# An antibody Fv on the tRNA 2-thiouridine synthesizing protein A from Actinomycetota

The surface this antibody covers is a helical face edged by loops. It offers a hydrophobic strip, a few exposed lysines and arginines, a tryptophan, and a proline-containing loop beside a small acidic patch. The target is tRNA 2-thiouridine synthesizing protein A from Actinomycetota. Every structure and every outcome below comes from a computer model; nothing has been measured in a lab.

Target: MAESLPTADQVLDCTGMQCPLPVIKTAQAIKSISAGQVLELLATDPGVDPDMRAWTGRTGNDLLDVRKDGDVFHVLIRRVK

Starting antibody, heavy then light chain: VH: DVQLKQSGPGLVQPSQSLSITCTVSGFSLTDYGIHWVRQSPGKGLEWLGVIFRNGGADYNAAFISRLTISKDNSKSQVFFKMNSLQANDTGIYYCGRIPIVTPGSYWGQGTSVTVSS VL: DIQMTQTTSSLSASLGDRVTISCRASQDIDLFFNWYQQKPDGTVKLLIYYADDLDSGVPSRFSGSGSGTDYSLTISNLEQEDIATYFCQQGYDYPWTFGGGTKLEIK

Numbers run sequentially along each chain, not by an antibody scheme. In the starting model, heavy Phe52 and Arg53 cover target Gln18, Asp45 and Pro46, while heavy Val101 sits against Val23 and Asp51. Light Phe32 fills the strip formed by Val23, Ile24 and Ala27. Light Tyr50 lies on Trp55, light Asp30 pairs with Lys31, and light Asp52 and Asp53 both pair with Arg58. Light Tyr92 and Trp96 reach Ile24, Gln28 and Pro20. This design is the initial reference, and any mutant that scores above it takes its place.

## CDR-L3 beside Cys19 and Pro20

The mutant with glutamate in place of light Asp93 and phenylalanine in place of light Tyr94 scores above the reference and replaces it. Residue 93 has no steady target contact in either form. Tyr94 only grazes target Cys19 and Pro20, whereas Phe94 rests on Leu21, a sensible match for a ring without a hydroxyl. The two mutations arrive together, so the predicted gain cannot be assigned to either.

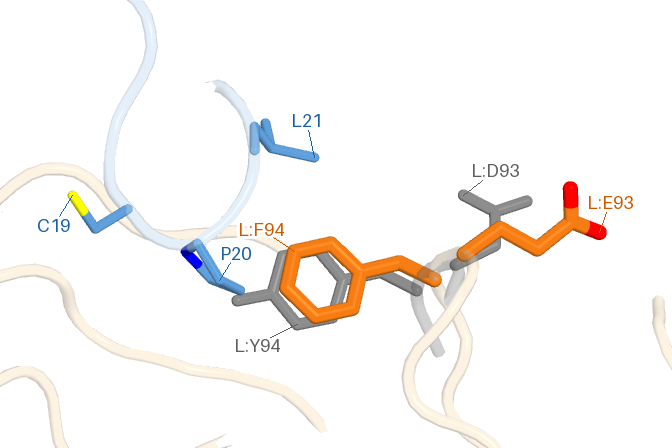
Glutamate in place of light Asp93 and phenylalanine in place of light Tyr94, near target Cys19, Pro20 and Leu21; old side chains are gray, new ones orange, target residues blue. These views use one predicted model apiece and draw its polar contacts as dashes; the text follows the consensus of the predictions, so the two can differ.

## CDR-H2 over Gln18, Asp45 and Pro46

The mutant with leucine in place of heavy Arg53 scores below the reference, which stays. Arg53 forms a salt bridge with target Asp45 and lies against Pro46; Leu53 keeps only the proline. Losing the positive charge beside an acid probably explains the drop. Neighboring heavy Asn54 also loses its packing on Gln18.

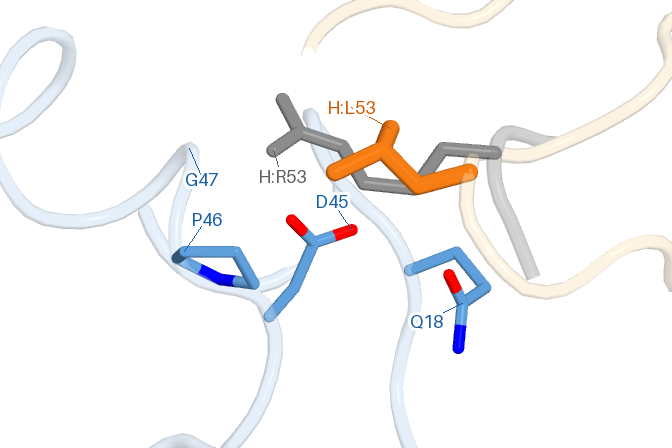
Leucine in place of heavy Arg53, with target Gln18, Asp45, Pro46 and Gly47.

The mutant with threonine in place of heavy Phe52 scores far below the reference, so nothing carries forward. Both residues pack on target Gln18, so the contact list alone doesn't account for the size of the fall. Threonine is much smaller and has no aromatic ring, which likely leaves that spot less well filled.

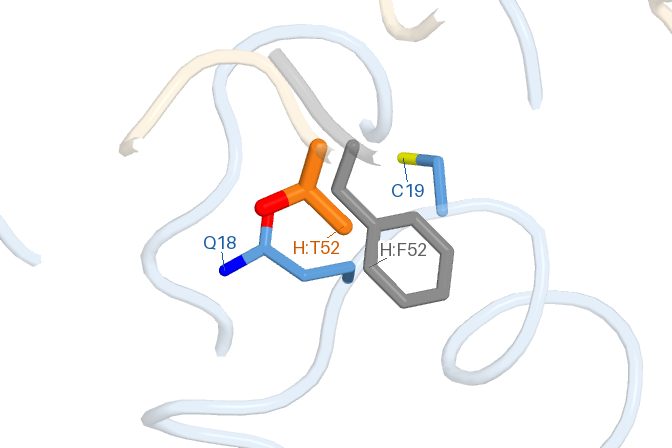
Threonine in place of heavy Phe52, with target Gln18 and Cys19.

The mutant with lysine in place of heavy Arg53, asparagine in place of light Asp30 and glutamine in place of light Tyr92 scores below the reference, which is kept. Lys53 holds the salt bridge to target Asp45 but leaves Pro46. Asn30 swaps a salt bridge with Lys31 for a hydrogen bond, and Gln92 makes only marginal contact with Ile24 and Gln28, where Tyr92 packs on Gln28. Weaker charge pairing and a lost aromatic ring could each contribute; the mutant doesn't separate them.

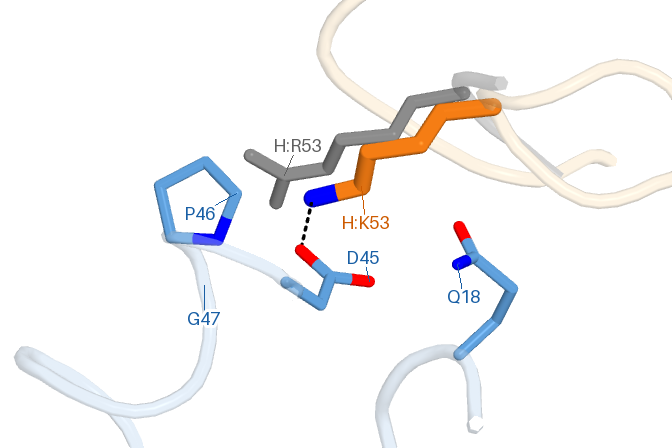
Lysine in place of heavy Arg53, with target Gln18, Asp45, Pro46 and Gly47.

The mutant with leucine in place of heavy Arg53 and valine in place of heavy Ile100 scores below the reference, and the reference stands. Leu53 only brushes target Asp45, without the salt bridge, while Val100 stays on Pro20 as Ile100 does. The light Tyr50 backbone gains a hydrogen bond to Arg58. The missing charge at 53 is again a plausible cause, though the shorter side chain at 100 may matter too.

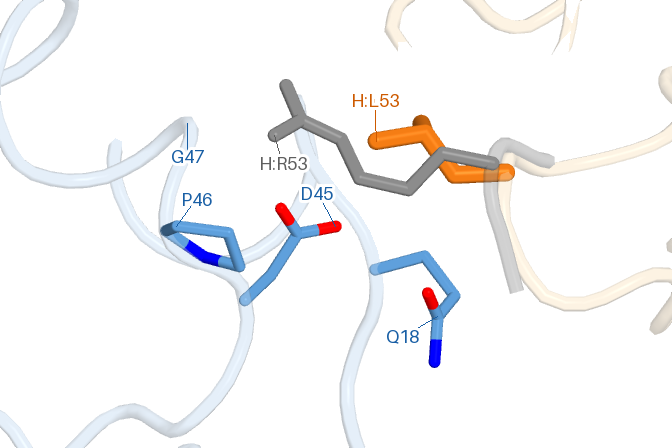
Leucine in place of heavy Arg53, with target Gln18, Asp45, Pro46 and Gly47.

The mutant with tyrosine in place of heavy Arg53, leucine in place of light Phe33 and tyrosine in place of light Phe94 scores below the reference, which is unchanged. Tyr53 still covers target Asp45 and Pro46 and hydrogen-bonds to the backbone of Thr44, but it cannot supply arginine's charge. Residue 33 has no steady target contact before or after. Tyr94 trades Leu21 for Pro20 and a hydrogen bond to the Cys19 backbone. Several contacts are gained, heavy Thr102 on Pro50 among them, so the contacts don't clearly explain the lower score.

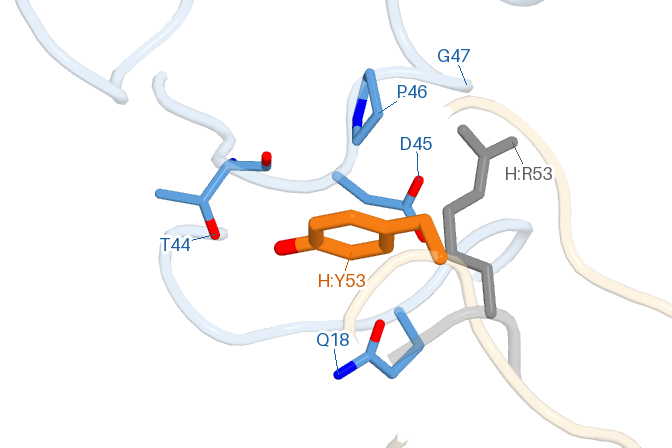
Tyrosine in place of heavy Arg53, with target Gln18, Thr44, Asp45, Pro46 and Gly47.

## Between Pro20 and Arg58

The mutant with lysine in place of heavy Ile100, asparagine in place of light Asp52 and leucine in place of light Asp53 scores below the reference and is set aside. Lys100 still packs on target Pro20. At Arg58 both salt bridges disappear: Asn52 makes slight contact and Leu53 offers only packing. Removing both acids facing an arginine likely hurts, but the lysine could share the blame.

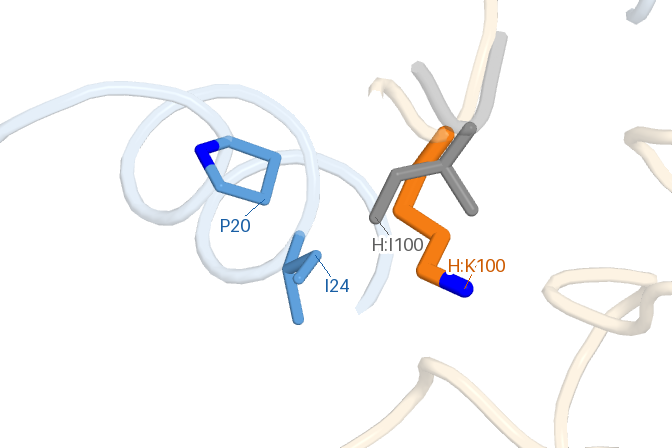
Lysine in place of heavy Ile100, with target Pro20 and Ile24.

The mutant with isoleucine in place of heavy Asn54 and asparagine in place of light Asp53 scores below the reference, which remains. Asn54 packs on target Gln18 and hydrogen-bonds to it; Ile54 only packs, though the neighboring Gly55 backbone gains a hydrogen bond to the same glutamine. Asn53 loses the salt bridge with Arg58. A greasy side chain is a poorer partner for a polar glutamine, which may be part of the story.

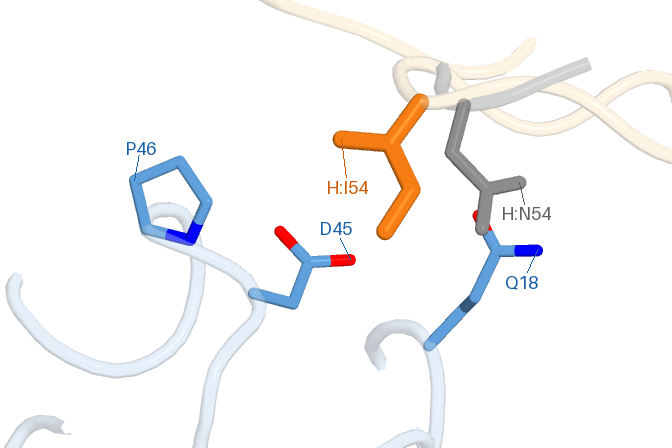
Isoleucine in place of heavy Asn54, with target Gln18, Asp45 and Pro46.

## CDR-H2 again, with CDR-L1

The mutant with asparagine in place of heavy Phe52, leucine in place of heavy Arg53 and methionine in place of light Asp30 scores below the reference, so that design holds. Asn52 still packs on target Gln18, and Leu53 still lies on Asp45 and Pro46. Two salt bridges go, however, one to Asp45 and one to Lys31, where Met30 now packs on Ala27 and Lys31. Lost charge pairing is the simplest reading, with the missing ring at 52 a possible addition.

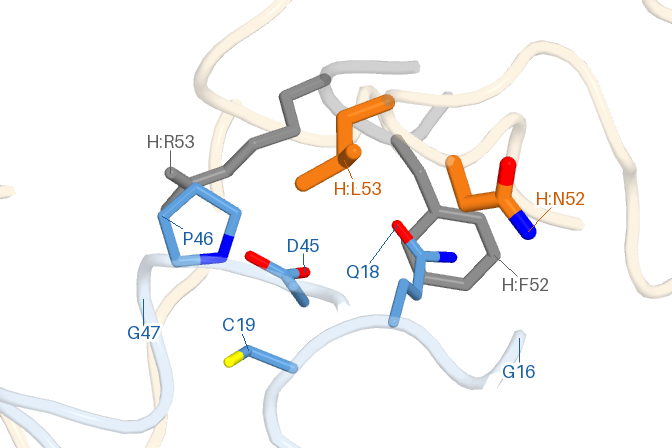
Leucine in place of heavy Arg53 and asparagine in place of heavy Phe52, with target Gly16, Gln18, Cys19, Asp45, Pro46 and Gly47.

The mutant with tyrosine in place of heavy Phe52, tyrosine in place of heavy Arg53 and aspartate in place of heavy Asn54 scores below the reference, which is retained. Tyr52 packs on target Gln18 as Phe52 does, and Asp54 keeps a hydrogen bond to that residue but not the packing. Tyr53 reaches the Thr44 backbone yet gives up the salt bridge with Asp45. Swapping a positive charge for a negative one nearby may suit this acidic patch badly.

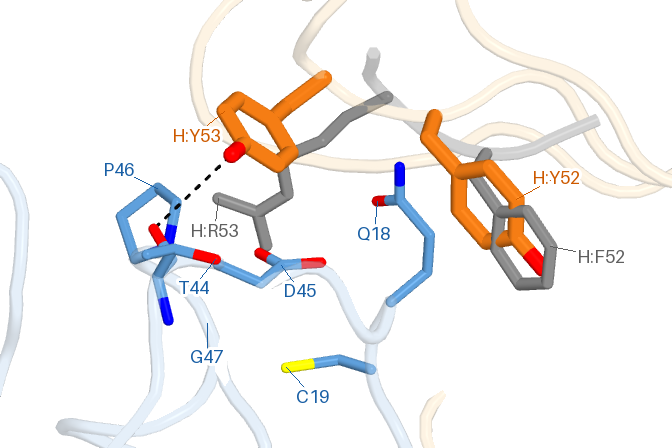
Tyrosine in place of heavy Arg53 and tyrosine in place of heavy Phe52, with target Gln18, Cys19, Thr44, Asp45, Pro46 and Gly47.

## CDR-L2 at Arg58

The mutant with leucine in place of light Asp52 scores level with the reference, which stays as it is. Asp52 pairs with target Arg58, while Leu52 merely packs on it. Light Asp53 is still present, so its negative charge may cover for the lost one.

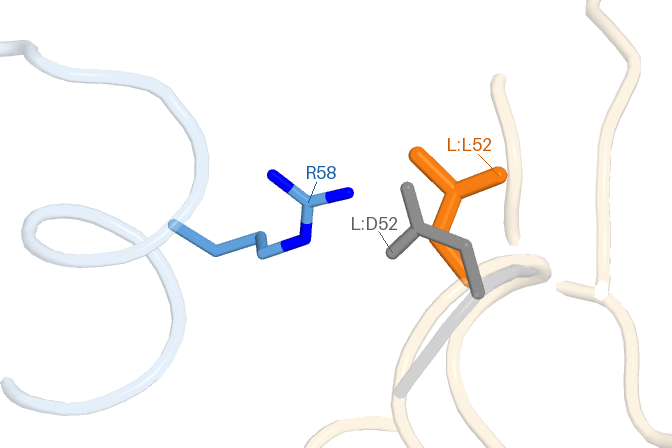
Leucine in place of light Asp52, with target Arg58.

The mutant with glycine in place of light Asp53 scores above the reference and becomes the new one. Asp53 has a salt bridge with target Arg58; Gly53 hardly meets it. Heavy Val101 gains packing on Val23. The lost salt bridge would suggest the opposite result, so the contacts don't fully explain the predicted gain. Perhaps Asp52 alone supplies enough negative charge here.

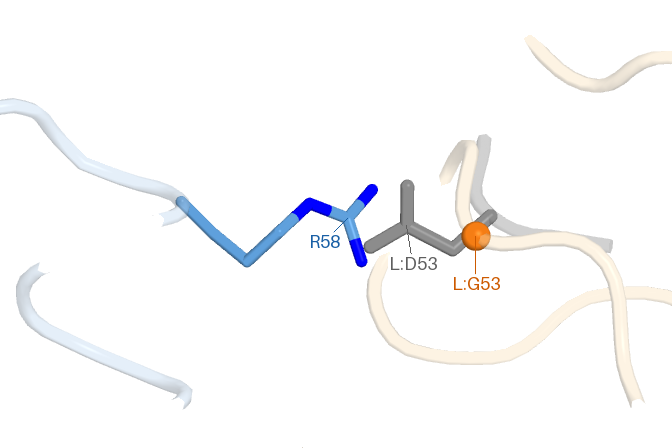
Glycine in place of light Asp53, with target Arg58.

## CDR-H3 and the edges of the interface

The mutant with phenylalanine in place of heavy Ile100 and lysine in place of heavy Val101 scores far below the reference, which stands. Phe100 loses target Pro20. Lys101 remains on Val23 and Asp51 and even adds a salt bridge with Asp51. Elsewhere, light Asp30 loses Lys31 and light Tyr50 loses Trp55, though its backbone picks up a hydrogen bond to Arg58. Two larger side chains may not fit here without disturbing their neighbors.

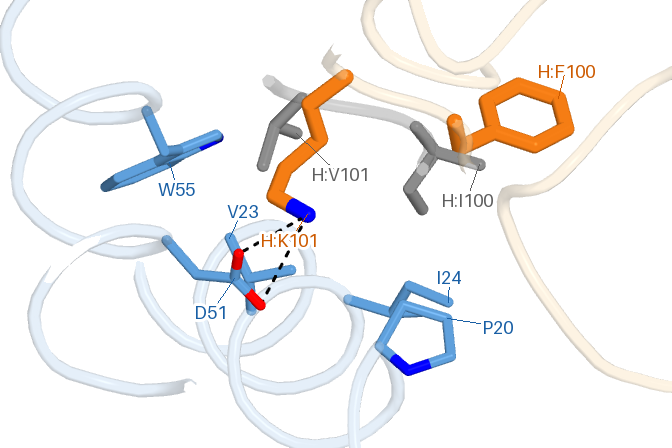
Lysine in place of heavy Val101 and phenylalanine in place of heavy Ile100, with target Pro20, Val23, Ile24, Asp51 and Trp55.

The mutant with glutamate in place of heavy Asp58, arginine in place of light Leu31 and tyrosine in place of light Phe94 scores above the reference and takes over from it. Residue 58 has no steady target contact in either form, Arg31 only skims target Arg58, and Tyr94 exchanges packing on Leu21 for light contact with Cys19 and Pro20. None of this explains the predicted gain, and the three mutations cannot be told apart.

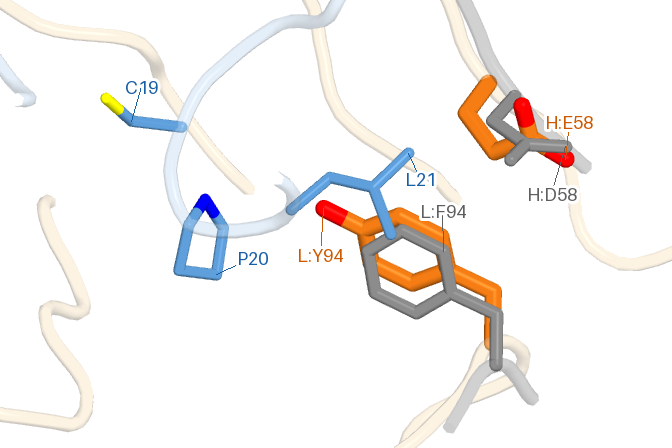
Tyrosine in place of light Phe94 and glutamate in place of heavy Asp58, with target Cys19, Pro20 and Leu21.

The mutant with valine in place of heavy Ile100, glycine in place of heavy Val101 and threonine in place of light Ala51 scores far below the reference, and none of it is kept. Val100 still packs on target Pro20, and residue 51 has no steady contact either way. Gly101 gives up Val23 and Asp51 for a faint touch on Ala54. With no side chain to fill that space, glycine is the likeliest culprit, though it isn't tested alone.

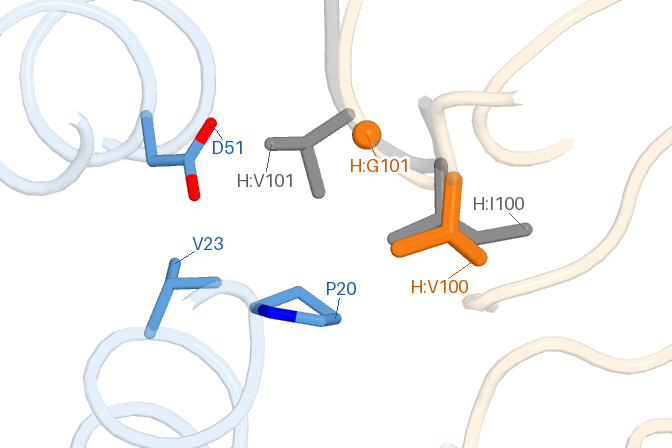
Glycine in place of heavy Val101 and valine in place of heavy Ile100, with target Pro20, Val23 and Asp51.

## CDR-L2, CDR-L3 and CDR-H2

The mutant with glutamate in place of light Gly53, aspartate in place of light Leu54 and leucine in place of light Trp96 scores below the reference, which is kept. Glu53 gains a salt bridge with target Arg58, but light Asp52 loses its own. Residue 54 has no steady contact in either form, and Leu96 drops the packing on Pro20 that Trp96 provides. The loss of a large aromatic side chain may outweigh the relocated charge pair.

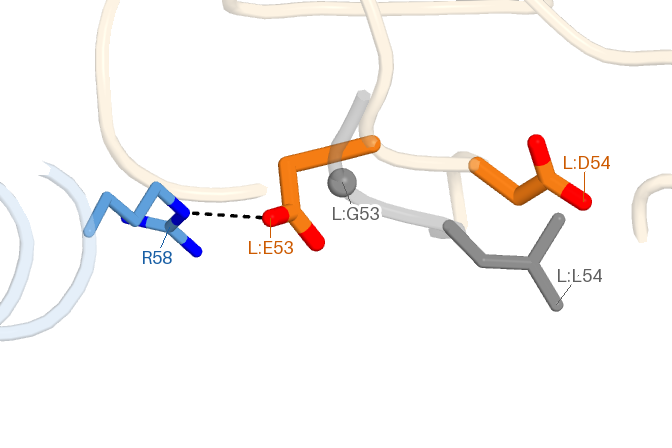
Glutamate in place of light Gly53 and aspartate in place of light Leu54, with target Arg58.

The mutant with glycine in place of heavy Asn54 scores below the reference, which again stays. Both residues touch target Gln18 only lightly, so the contacts explain little. Glycine's lack of a polar side chain may cost something.

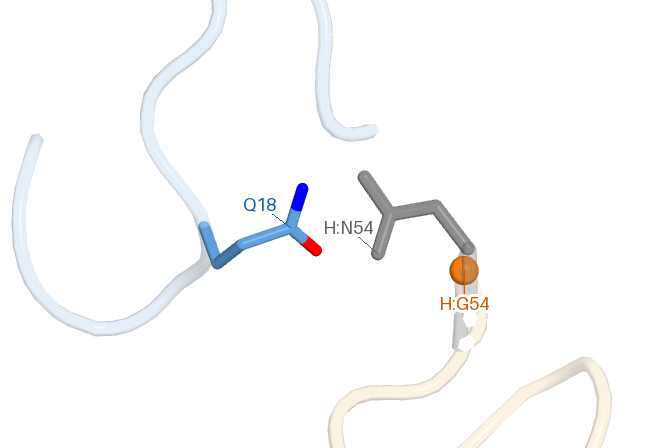
Glycine in place of heavy Asn54, with target Gln18.

## The best design

The best design is the reference that emerges from the glutamate 58, arginine 31 and tyrosine 94 mutant. It scores far above the starting antibody. It differs from the start by heavy Glu58 and light Arg31, Gly53 and Glu93; light residue 94 is tyrosine, as it was originally.

Best design, heavy then light chain: VH: DVQLKQSGPGLVQPSQSLSITCTVSGFSLTDYGIHWVRQSPGKGLEWLGVIFRNGGAEYNAAFISRLTISKDNSKSQVFFKMNSLQANDTGIYYCGRIPIVTPGSYWGQGTSVTVSS VL: DIQMTQTTSSLSASLGDRVTISCRASQDIDRFFNWYQQKPDGTVKLLIYYADGLDSGVPSRFSGSGSGTDYSLTISNLEQEDIATYFCQQGYEYPWTFGGGTKLEIK

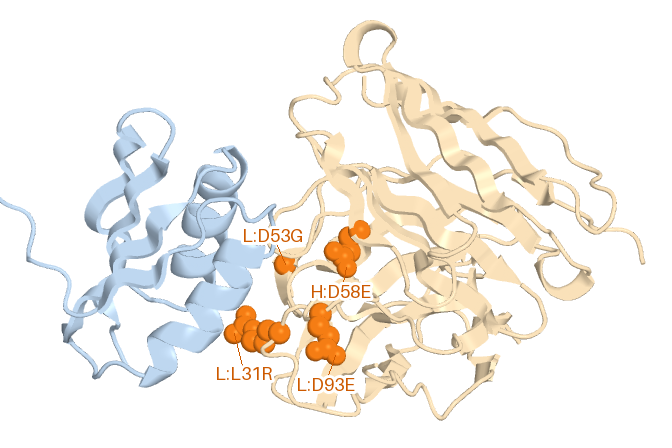
The whole final complex, target pale blue and binder pale orange, with side chains that differ from the start as orange spheres.

## What this target wants from a binder

For the Gln18, Asp45 and Pro46 patch, the predictions favor phenylalanine at heavy 52 and arginine at heavy 53. Threonine at 52 and leucine at 53 each score lower on their own; the other replacements do so only in company. Arginine combines a charge for Asp45 with cover for Pro46. Asparagine at heavy 54 is also favored over glycine.

At CDR-H3, the predictions favor the original isoleucine at 100 and valine at 101, medium-sized hydrophobic residues against Pro20, Val23 and Asp51. Every mutant altering them scores lower, but always with more than one mutation, so the share of each is uncertain.

On the light chain, an acid at 30 suits Lys31, and aromatic residues at 92 and 96 suit Ile24, Gln28 and Pro20, though these too are tested only in groups. Phe32 and Tyr50 hold central contacts and are never varied. Near Arg58, more acid isn't clearly better: glycine at 53 scores higher, and leucine at 52 makes no difference while Asp53 is present. Losing both acids together coincides with a lower score. At 94, tyrosine and phenylalanine each appear in improved designs, so neither is clearly preferred.

What the predictions advise against is removing the charge at heavy 53, shrinking heavy 52, and making large changes to heavy 100 and 101 together. They also warn that a new salt bridge doesn't guarantee a better score.